The target is a cohesin domain-containing protein from an unclassified Gemmatimonadota bacterium: MTMNAIRLTTLCLALMGCQDEPAPVTGPTPPPVQQGVAAYITVDNLNAAPGQSVRVRVEVQVGAQQNFKVGSYTGRLRFDPGKLEYKQENAINDGLRVANPLGAAHGEIRFAGASAMGFTTLVLYDGTFQVKAAGYAQGMQLTMEELSAALSLQNLQSQVRVNSQVFLSRTANH

The starting binder is a nanobody (VHH): QVQLVESGGGLVQVGGSLRLSCVVSGSVSGIGIMGWYRQAPGKRREMVADISFDGNSTYAGSVKGRFTISRDNAKKTSYLQMNNVKPEDTGVYYCRLLAFESYWGQGTQVTVSS

Computed backbone of the complex, before any changes:
């Protein structure tokens, strides 16, 4: 035991300057979208332990073949309040946004936004939650109730597809 | 039932001023985003201005510097102050409340004449 502990200690000391950060969190990421609008939930950690924080986002992708920006939206984020505790909304400096956390104790946050020229940031909601139990990601649900294009004001609701899978946020773009 | 009622529309001379009001009534919180939109004959409806519950505002480029949106949260009312109006400002002006559902007013006519 002591010889193996000494070797592990020496190896860790040799690498200490290069490994101050935790290992990357892995998991599924959203696939590319060609047409319409895909909406989904992302988290920065799919396997956070109780007591840790997790950042929960609602994101959209506008299909690569589409020629519009999102102009306004409404939706609901649902979660298991036995597994996640809402802590705060995080600011997104793009357009006007509002969230209603009054239902958070019962596992619901409602959100809305509008942008005159269209959103340049495709994150529709960003919140910080504390994990209370494992399995918090699998119980999350997203409903998009309205989505409209900027400028034309075209109603896009029939083109919105909500993906029920919760994805990992892309860490390379932080 | 939720209703949005615009008022203050009418005839205004080029370079003049006009103030529109929109009152929200019914069983709905006024905490959402309030806005003004307009539609000229034969044109699509376009955004003019939006204002958040906290008073942050955004404007279409064509009206920035000439129009000011404001709100009185206690009265559930938004205002659009239109200054230095131009012929292209002619149209039906609609108010909107974007809370967690979208509500629209029936519109008020603004006509800019020389």
């Amino acid at each position: 035991m002591t010889m193996n502990a000494i070797r592990l200690t020496t190896l860790c000391l040799a690498l200490m300057g290069c490994q101050d950060e935790p290992a990357p969190v892995t998991g599924p990421t959203p696939p590319p979208v060609q047409q319409g609008v895909a909406a989904y939930i992302t988290v920065d950690n799919l396997n956070a332990a109780p007591g840790q924080s997790v950042r929960v986002r609602v994101e959209v992708q506008v299909g690569a073949q589409q020629n519009f920006k999102v102009g306004s939206y409404t939706g609901r984020l649902r979660f298991d309040p036995g597994k996640l505790e809402y802590k705060q909304e995080n600011a997104i400096n793009d357009g006007l946004r509002v969230a209603n956390p009054l239902g958070a104790a019962h596992g619901e946050i409602r959100f809305a936004g509008a942008s005159a020229m269209g959103f340049t940031t495709l994150v529709l909601y960003d919140g910080t939650f504390q994990v209370k139990a494992a399995g918090y990601a699998q119980g999350m649900q997203l409903t998009m109730e309205e989505l409209s294009a900027a400028l034309s004001l075209q109603n896009l609701q029939s083109q919105v597809r909500v993906n029920s899978q919760v994805f990992l946020s892309r860490t390379a773009n932080h | 039932q939720v209703q949005l009622v615009e008022s203050g529309g009418g005839l205004v001379q080029v370079g003049g001023s006009l103030r529109l009001s929109c009152v929200v009534s019914g069983s709905v919180s006024g905490i959402g985003i309030m806005g003004w939109y307009r539609q000229a004959p034969g044109k699509r409806r376009e955004m003019v201005a939006d204002i958040s519950f906290d008073g942050n505002s955004t404007y279409a480029g064509s009206v920035k510097g000439r129009f000011t949106i404001s709100r009185d949260n206690a009265k559930k009312t938004s205002y659009l102050q239109m200054n230095n109006v131009k012929p292209e400002d002619t149209g039906v002006y609609y108010c909107r409340l974007l809370a967690f559902e979208s509500y629209w007013g029936q519109g008020t006519q603004v006509t800019v004449s020389s």

The site spans target strands carrying S72 to T74, L96 to N100, R110 to S115, E145 and E146, plus loop residues G95, A116 and L151 to L153. The nanobody's CDR loops meet the strands, while its framework rests against the target's loops. Numbering is sequential along each chain and follows no antibody scheme.

All structures and binding effects here are computed, not measured. Each variant is built from and compared with the current lead, initially the starting binder.

Binder I33, in CDR1, nestles against target L96, R97, V98, G113 and A114. Is I33V worth synthesizing for tighter binding?

Result: No, it is predicted to bind far worse. No reliable binding pose emerges. Valine is only one carbon smaller, which suggests that this largely nonpolar patch needs filling precisely.

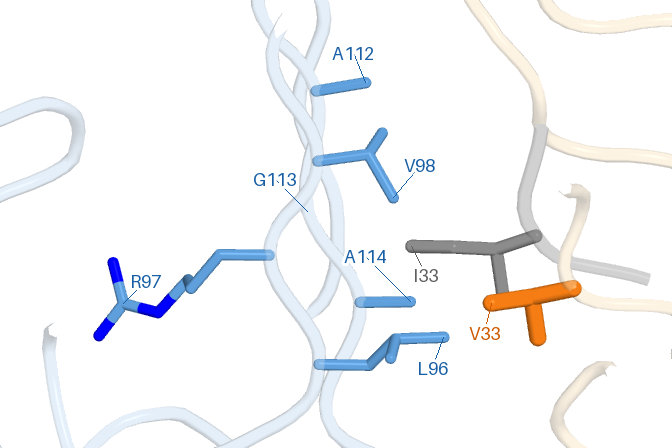
I33V is shown with the old side chain gray, the new one orange, and target residues, including L96, V98 and G113, blue. Dashes in these pictures mark polar contacts in a single prediction; a bond that most other predictions lack is treated as absent in the text.

I33Y puts an aromatic ring at the same position. Would this variant bind more weakly than the current lead, or more strongly?

Result: Far more weakly, the prediction says. The binder again finds no convincing placement, perhaps because tyrosine is too bulky to lie close to the target strands.

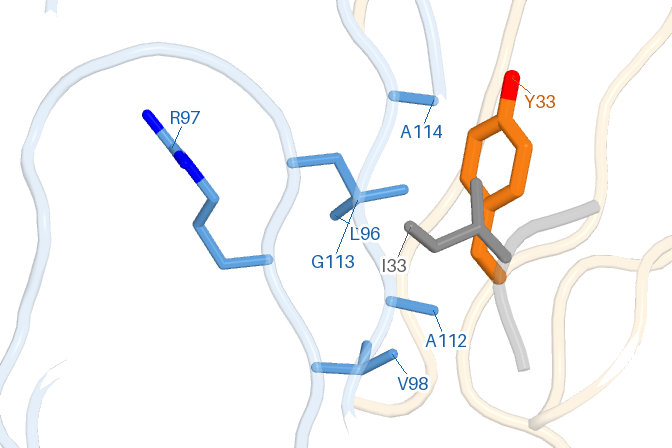
I33Y is shown beside target L96 to V98 and A112 to A114.

Binder I31, also in CDR1, only grazes target V98 and N100. Is I31K a neutral change for binding?

Result: No, it is predicted to be beneficial, and this variant becomes the current lead. K31 just brushes target V98, but hydrogen bonds appear elsewhere, from binder T58 to the backbone of target A116 and from binder S102 to target E146. Lysine may suit the interface's edge better than a greasy residue, though its own contacts do not explain the gain.

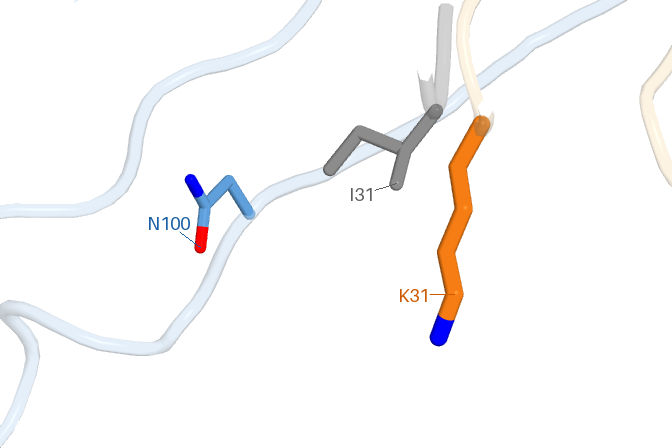
I31K is shown near target N100.

Binder F100, in CDR3, lies across target V98, A99, N100, R110, F111 and A112. Does F100M raise, lower or preserve binding?

Result: It roughly preserves predicted binding, and the lead keeps F100. Methionine loses target A99 and A112 but holds the rest and makes a backbone hydrogen bond to target R110. Its long, flexible chain can probably stand in for the ring.

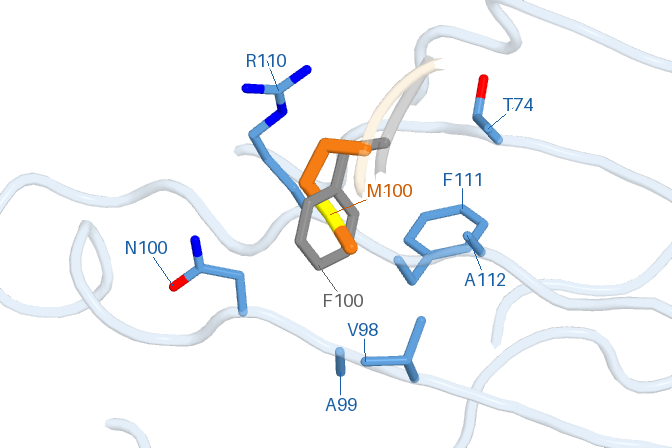
F100M is shown with target V98 to N100 and R110 to A112.

Binder T58, in CDR2, touches target L96 and hydrogen-bonds to the backbone of target A116. Is T58E harmful or helpful to the complex?

Result: Helpful, as modelled, so the current lead now carries I31K+T58E. Glutamate keeps both interactions and also presses against target A116. Its longer reach may improve the fit to that loop.

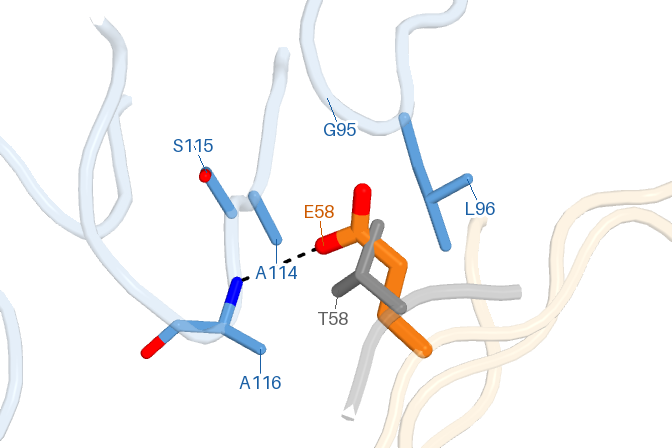
T58E is shown with target G95, L96 and A114 to A116.

In the binder's CDR3, R96 hydrogen-bonds to target S72 and forms a salt bridge with target E146, while E101 skims target T74, R110 and E146. Binder F100 now covers target V98 to N100, R110 and F111, with a backbone hydrogen bond to R110. In CDR2, Y59 grazes target A116. True or false: Y59W+R96Y+F100W+E101A strengthens binding?

Result: False; predicted binding gets far weaker, with no dependable pose. Lost charge pairing or crowding by the larger rings could be responsible, but the mutations cannot be judged separately.

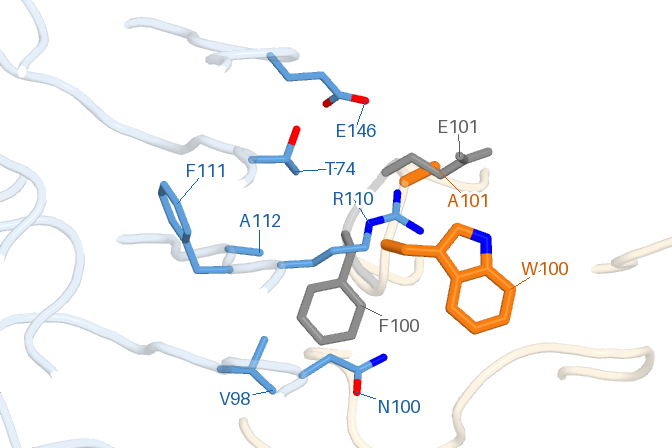
F100W+E101A is overlaid on the lead's pose near target T74, N100, R110 and E146.

I33F+D50A+Y59F+R96H changes binder I33, on the patch around target V98, and binder R96, the partner of target S72 and E146. It also changes two light CDR2 contacts, D50 with target L96 and A114, and Y59 with target A116. Is this variant worth making?

Result: No, it is expected to bind far worse. Binder H96 has no lasting contact, F33 trades target A114 for A112, and A50 and F59 remain marginal. Binder S52 also loses its contact with target L96, as does binder L98 with target G113. The missing polar bonds and looser packing may both contribute.

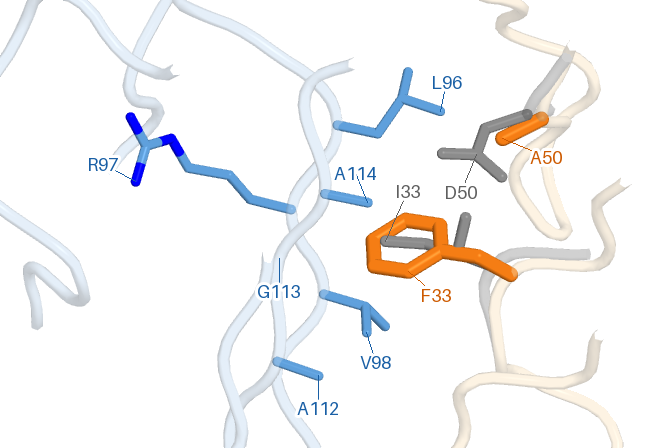
I33F+D50A is shown with target L96 to V98 and A112 to A114.

Binder S52, in CDR2, rests against target L96. Would S52A make binding weaker or stronger?

Result: Probably neither; the two are computed to be about equal, and the lead stays as it is. Alanine keeps the contact, suggesting that the serine hydroxyl adds little beside a leucine.

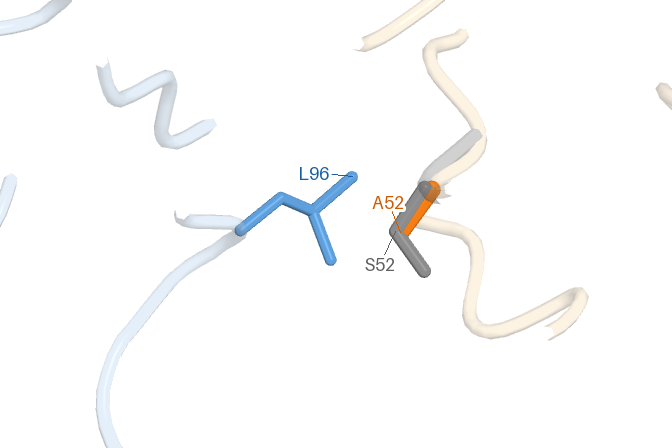
S52A is shown next to target L96.

Binder R96 and S102 both bond to target E146, and R96 also to target S72. Binder E101 lightly touches target T74, R110 and E146, and N56, in CDR2, brushes target L96. Is N56P+R96L+E101D+S102T neutral?

Result: No, it is predicted to be very detrimental, leaving no well-defined complex. Leucine cannot make arginine's polar bonds and proline may distort CDR2, but neither effect is isolated here.

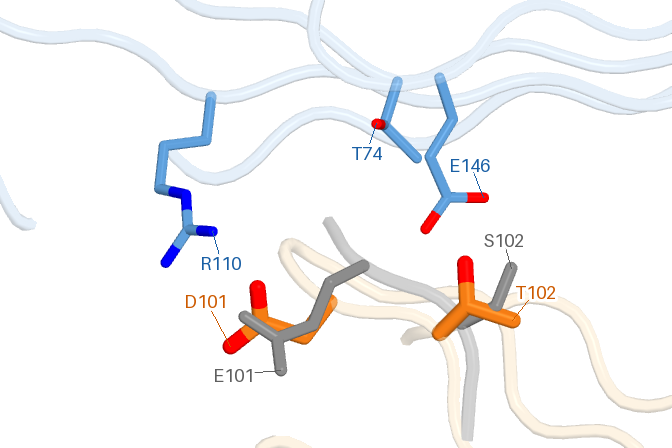
E101D+S102T is overlaid on the lead's pose near target T74, R110 and E146.

F100L replaces the binder's ring over target V98 to N100, R110 and F111 with a branched side chain. Does it raise, lower or preserve binding?

Result: It sharply lowers predicted binding. Leucine reaches only target N100 and R110, and the backbone hydrogen bond is gone. Since methionine is tolerated, reach and shape seem to matter more than hydrophobicity alone.

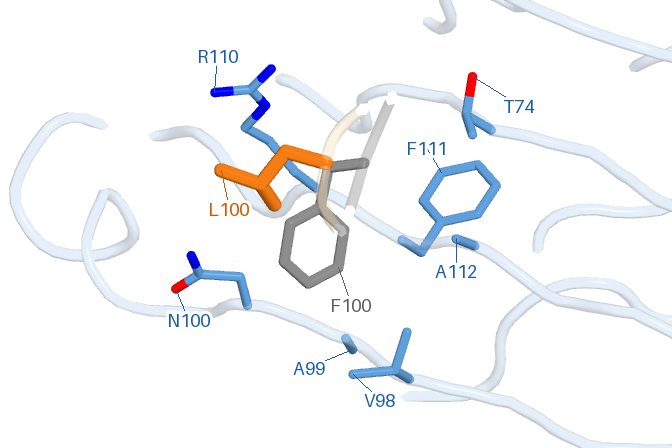
F100L is shown against target V98 to N100 and R110 to A112.

F100G removes that same side chain altogether. Is it harmful or helpful?

Result: Harmful, in the prediction. Glycine makes only glancing contacts with target T74, G75, R110 to A112 and E145, and binder L98 loses its packing against target T74 and G113. The ring may help seat the neighbouring part of CDR3. The contacts do not explain why glycine costs less than leucine.

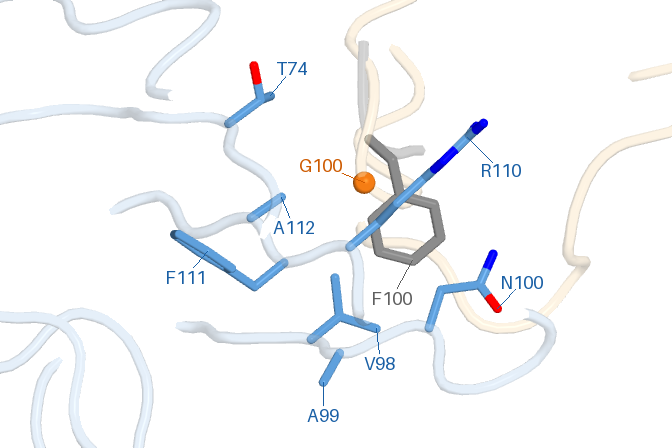
F100G is shown with target T74, V98 to N100 and R110 to A112.

I33R brings a positive charge to the binder position facing target L96 to V98, G113 and A114. True or false: it strengthens binding?

Result: False; computed binding is far weaker, and no credible pose is found. A long, charged side chain probably fits this nonpolar patch poorly, and target R97 may repel it.

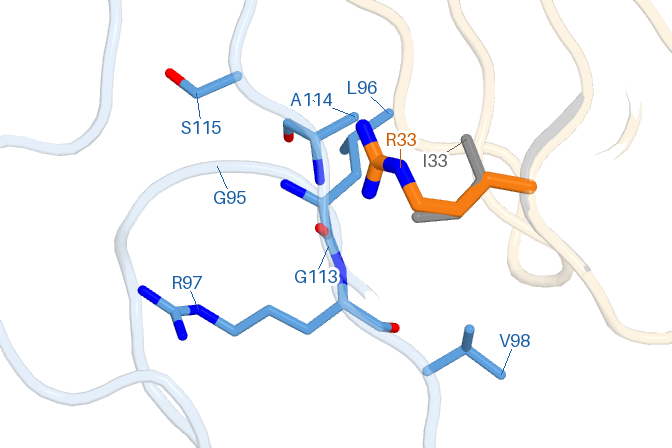
I33R is overlaid on the lead's pose beside target G95 to V98 and G113 to S115.

S52M lengthens the binder side chain that rests on target L96. Is this variant worth synthesizing?

Result: No, it is predicted to bind worse. Methionine still meets target L96, and binder N56 now does so more closely, but binder I33 loses target R97. Given that alanine is tolerated, the extra bulk may be nudging neighbours out of place.

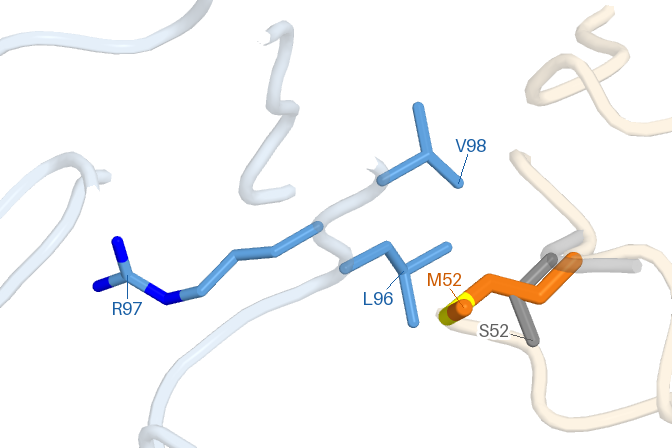
S52M is shown with target L96, R97 and V98.

Binder I51 and N56, in CDR2, skim target L96. Binder E58 contacts target L96 and A116, bonding to the latter's backbone, and binder R96 holds target S72 and E146. Would I51N+N56Q+E58D+R96G bind more weakly or more strongly?

Result: Far more weakly, by prediction, with no trustworthy pose. Glycine removes the arginine side chain, aspartate may fall short of target A116, and I51N could disturb the nanobody's own packing. Their separate shares are unknown.

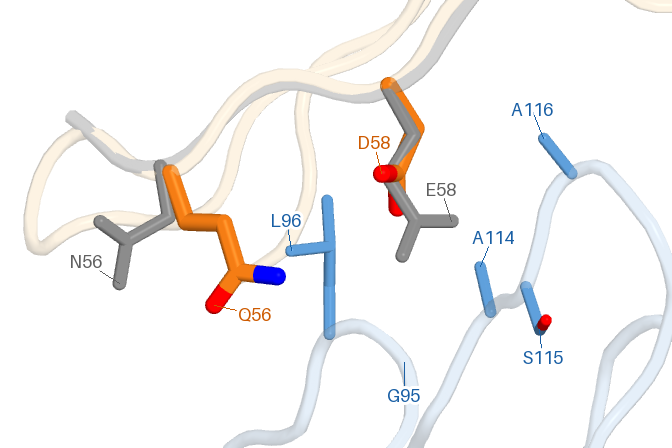
N56Q+E58D is overlaid on the lead's pose near target G95, L96 and A116.

Binder L98, in CDR3, sits on target T74, A112 and G113. Binder I33 and N56 adjoin target L96, and binder R96 pairs with target S72 and E146. Is I33R+N56T+R96T+L98F a neutral change?

Result: No, it is modelled as strongly detrimental, and the binder's placement is uncertain. I33R alone has a similar effect, so this variant says little about the other mutations.

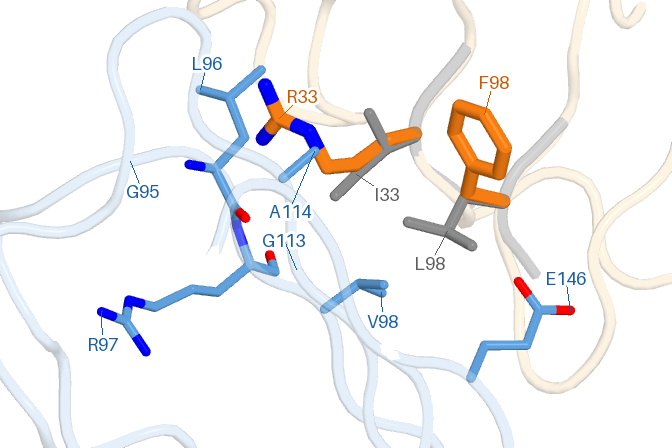
I33R+L98F is overlaid on the lead's pose with target L96 to V98, G113 and E146.

I33L swaps in an isomer where the binder meets target L96, R97, V98, G113 and A114. Does it raise, lower or preserve binding?

Result: It greatly lowers predicted binding. Leucine loses target R97 and A114, and binder S52 slips off target L96. With size unchanged, the position of the side chain's branch appears to matter.

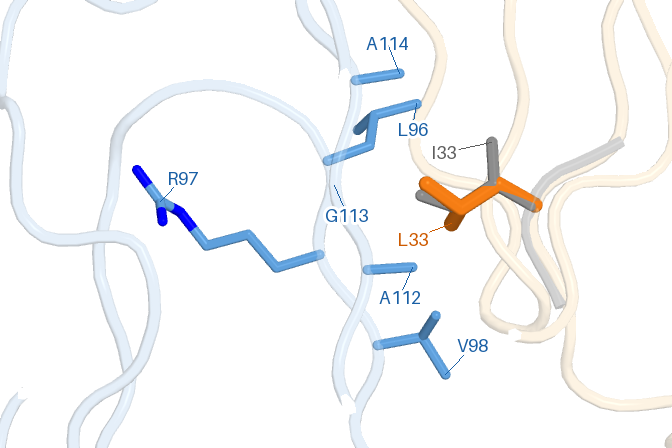
I33L is shown against target L96 to V98 and A112 to A114.

Binder F53, in CDR2, and A99, in CDR3, have no consistent target contact. Binder S52 leans on target L96, and binder E101 grazes target T74, R110 and E146. Is S52A+F53V+A99L+E101R harmful or helpful?

Result: Helpful, as predicted, and this variant becomes the current lead. Binder A52 keeps target L96, and binder V53 stays out of contact. Binder L99 lightly touches target T74, F111 and A112, while binder R101 brushes target T74 and E146. The gain comes even though binder R96 loses its salt bridge and binder F100 loses target V98 and A99. Added nonpolar surface at binder position 99, or a positive charge near target E146, may compensate. S52A alone is neutral, and none of the other mutations is isolated.

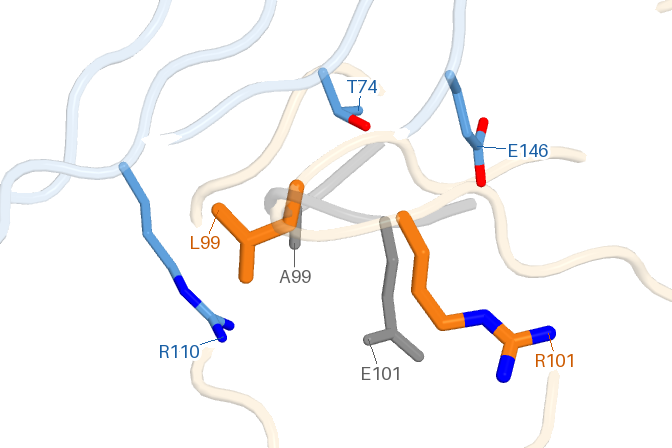
A99L+E101R is shown with target T74, R110 and E146.

The best design overall carries I31K+S52A+F53V+T58E+A99L+E101R. Its interface is confidently modelled, and it is predicted to bind far better than the starting binder: QVQLVESGGGLVQVGGSLRLSCVVSGSVSGKGIMGWYRQAPGKRREMVADIAVDGNSEYAGSVKGRFTISRDNAKKTSYLQMNNVKPEDTGVYYCRLLLFRSYWGQGTQVTVSS

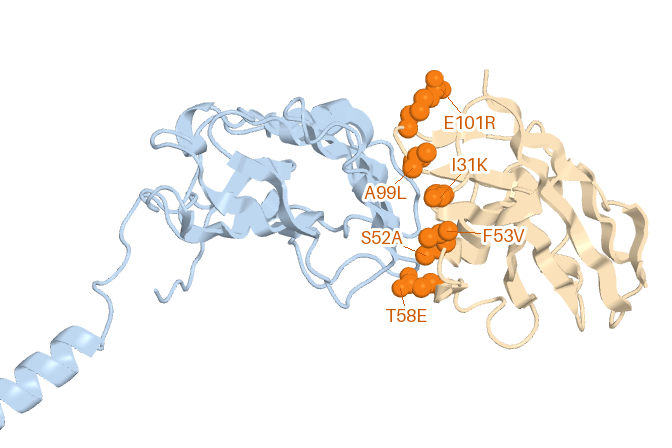
The final complex is shown with the target pale blue, the binder pale orange, and side chains that differ from the start as orange spheres.

For this target, the predictions favor isoleucine at binder position 33, fitted against target L96 to V98, G113 and A114. Binder position 100, beside target N100 and R110, does best with phenylalanine or methionine. Around target L96, the binder benefits from a small residue at 52 and from glutamate at 58, which reaches the backbone of target A116. Lysine is preferred to isoleucine at binder position 31, while binder V53, L99 and R101 are supported only as a group, alongside A52.

The best design also keeps binder R96 and S102 hydrogen-bonded to target S72 and E146 respectively, and binder L98 against target T74, A112 and G113. Every variant replacing R96 fares far worse, though always with other mutations present. The framework contacts remain untested: binder Y37, R44 and R45 lie along target S152 and L153, and binder M47 meets target A116.

The predictions argue against resizing, rebranching or charging binder I33, putting leucine or glycine at binder position 100, or adding bulk at 52. On these nonpolar patches, they favor side chains of the matching shape over ones that are merely similar in chemistry.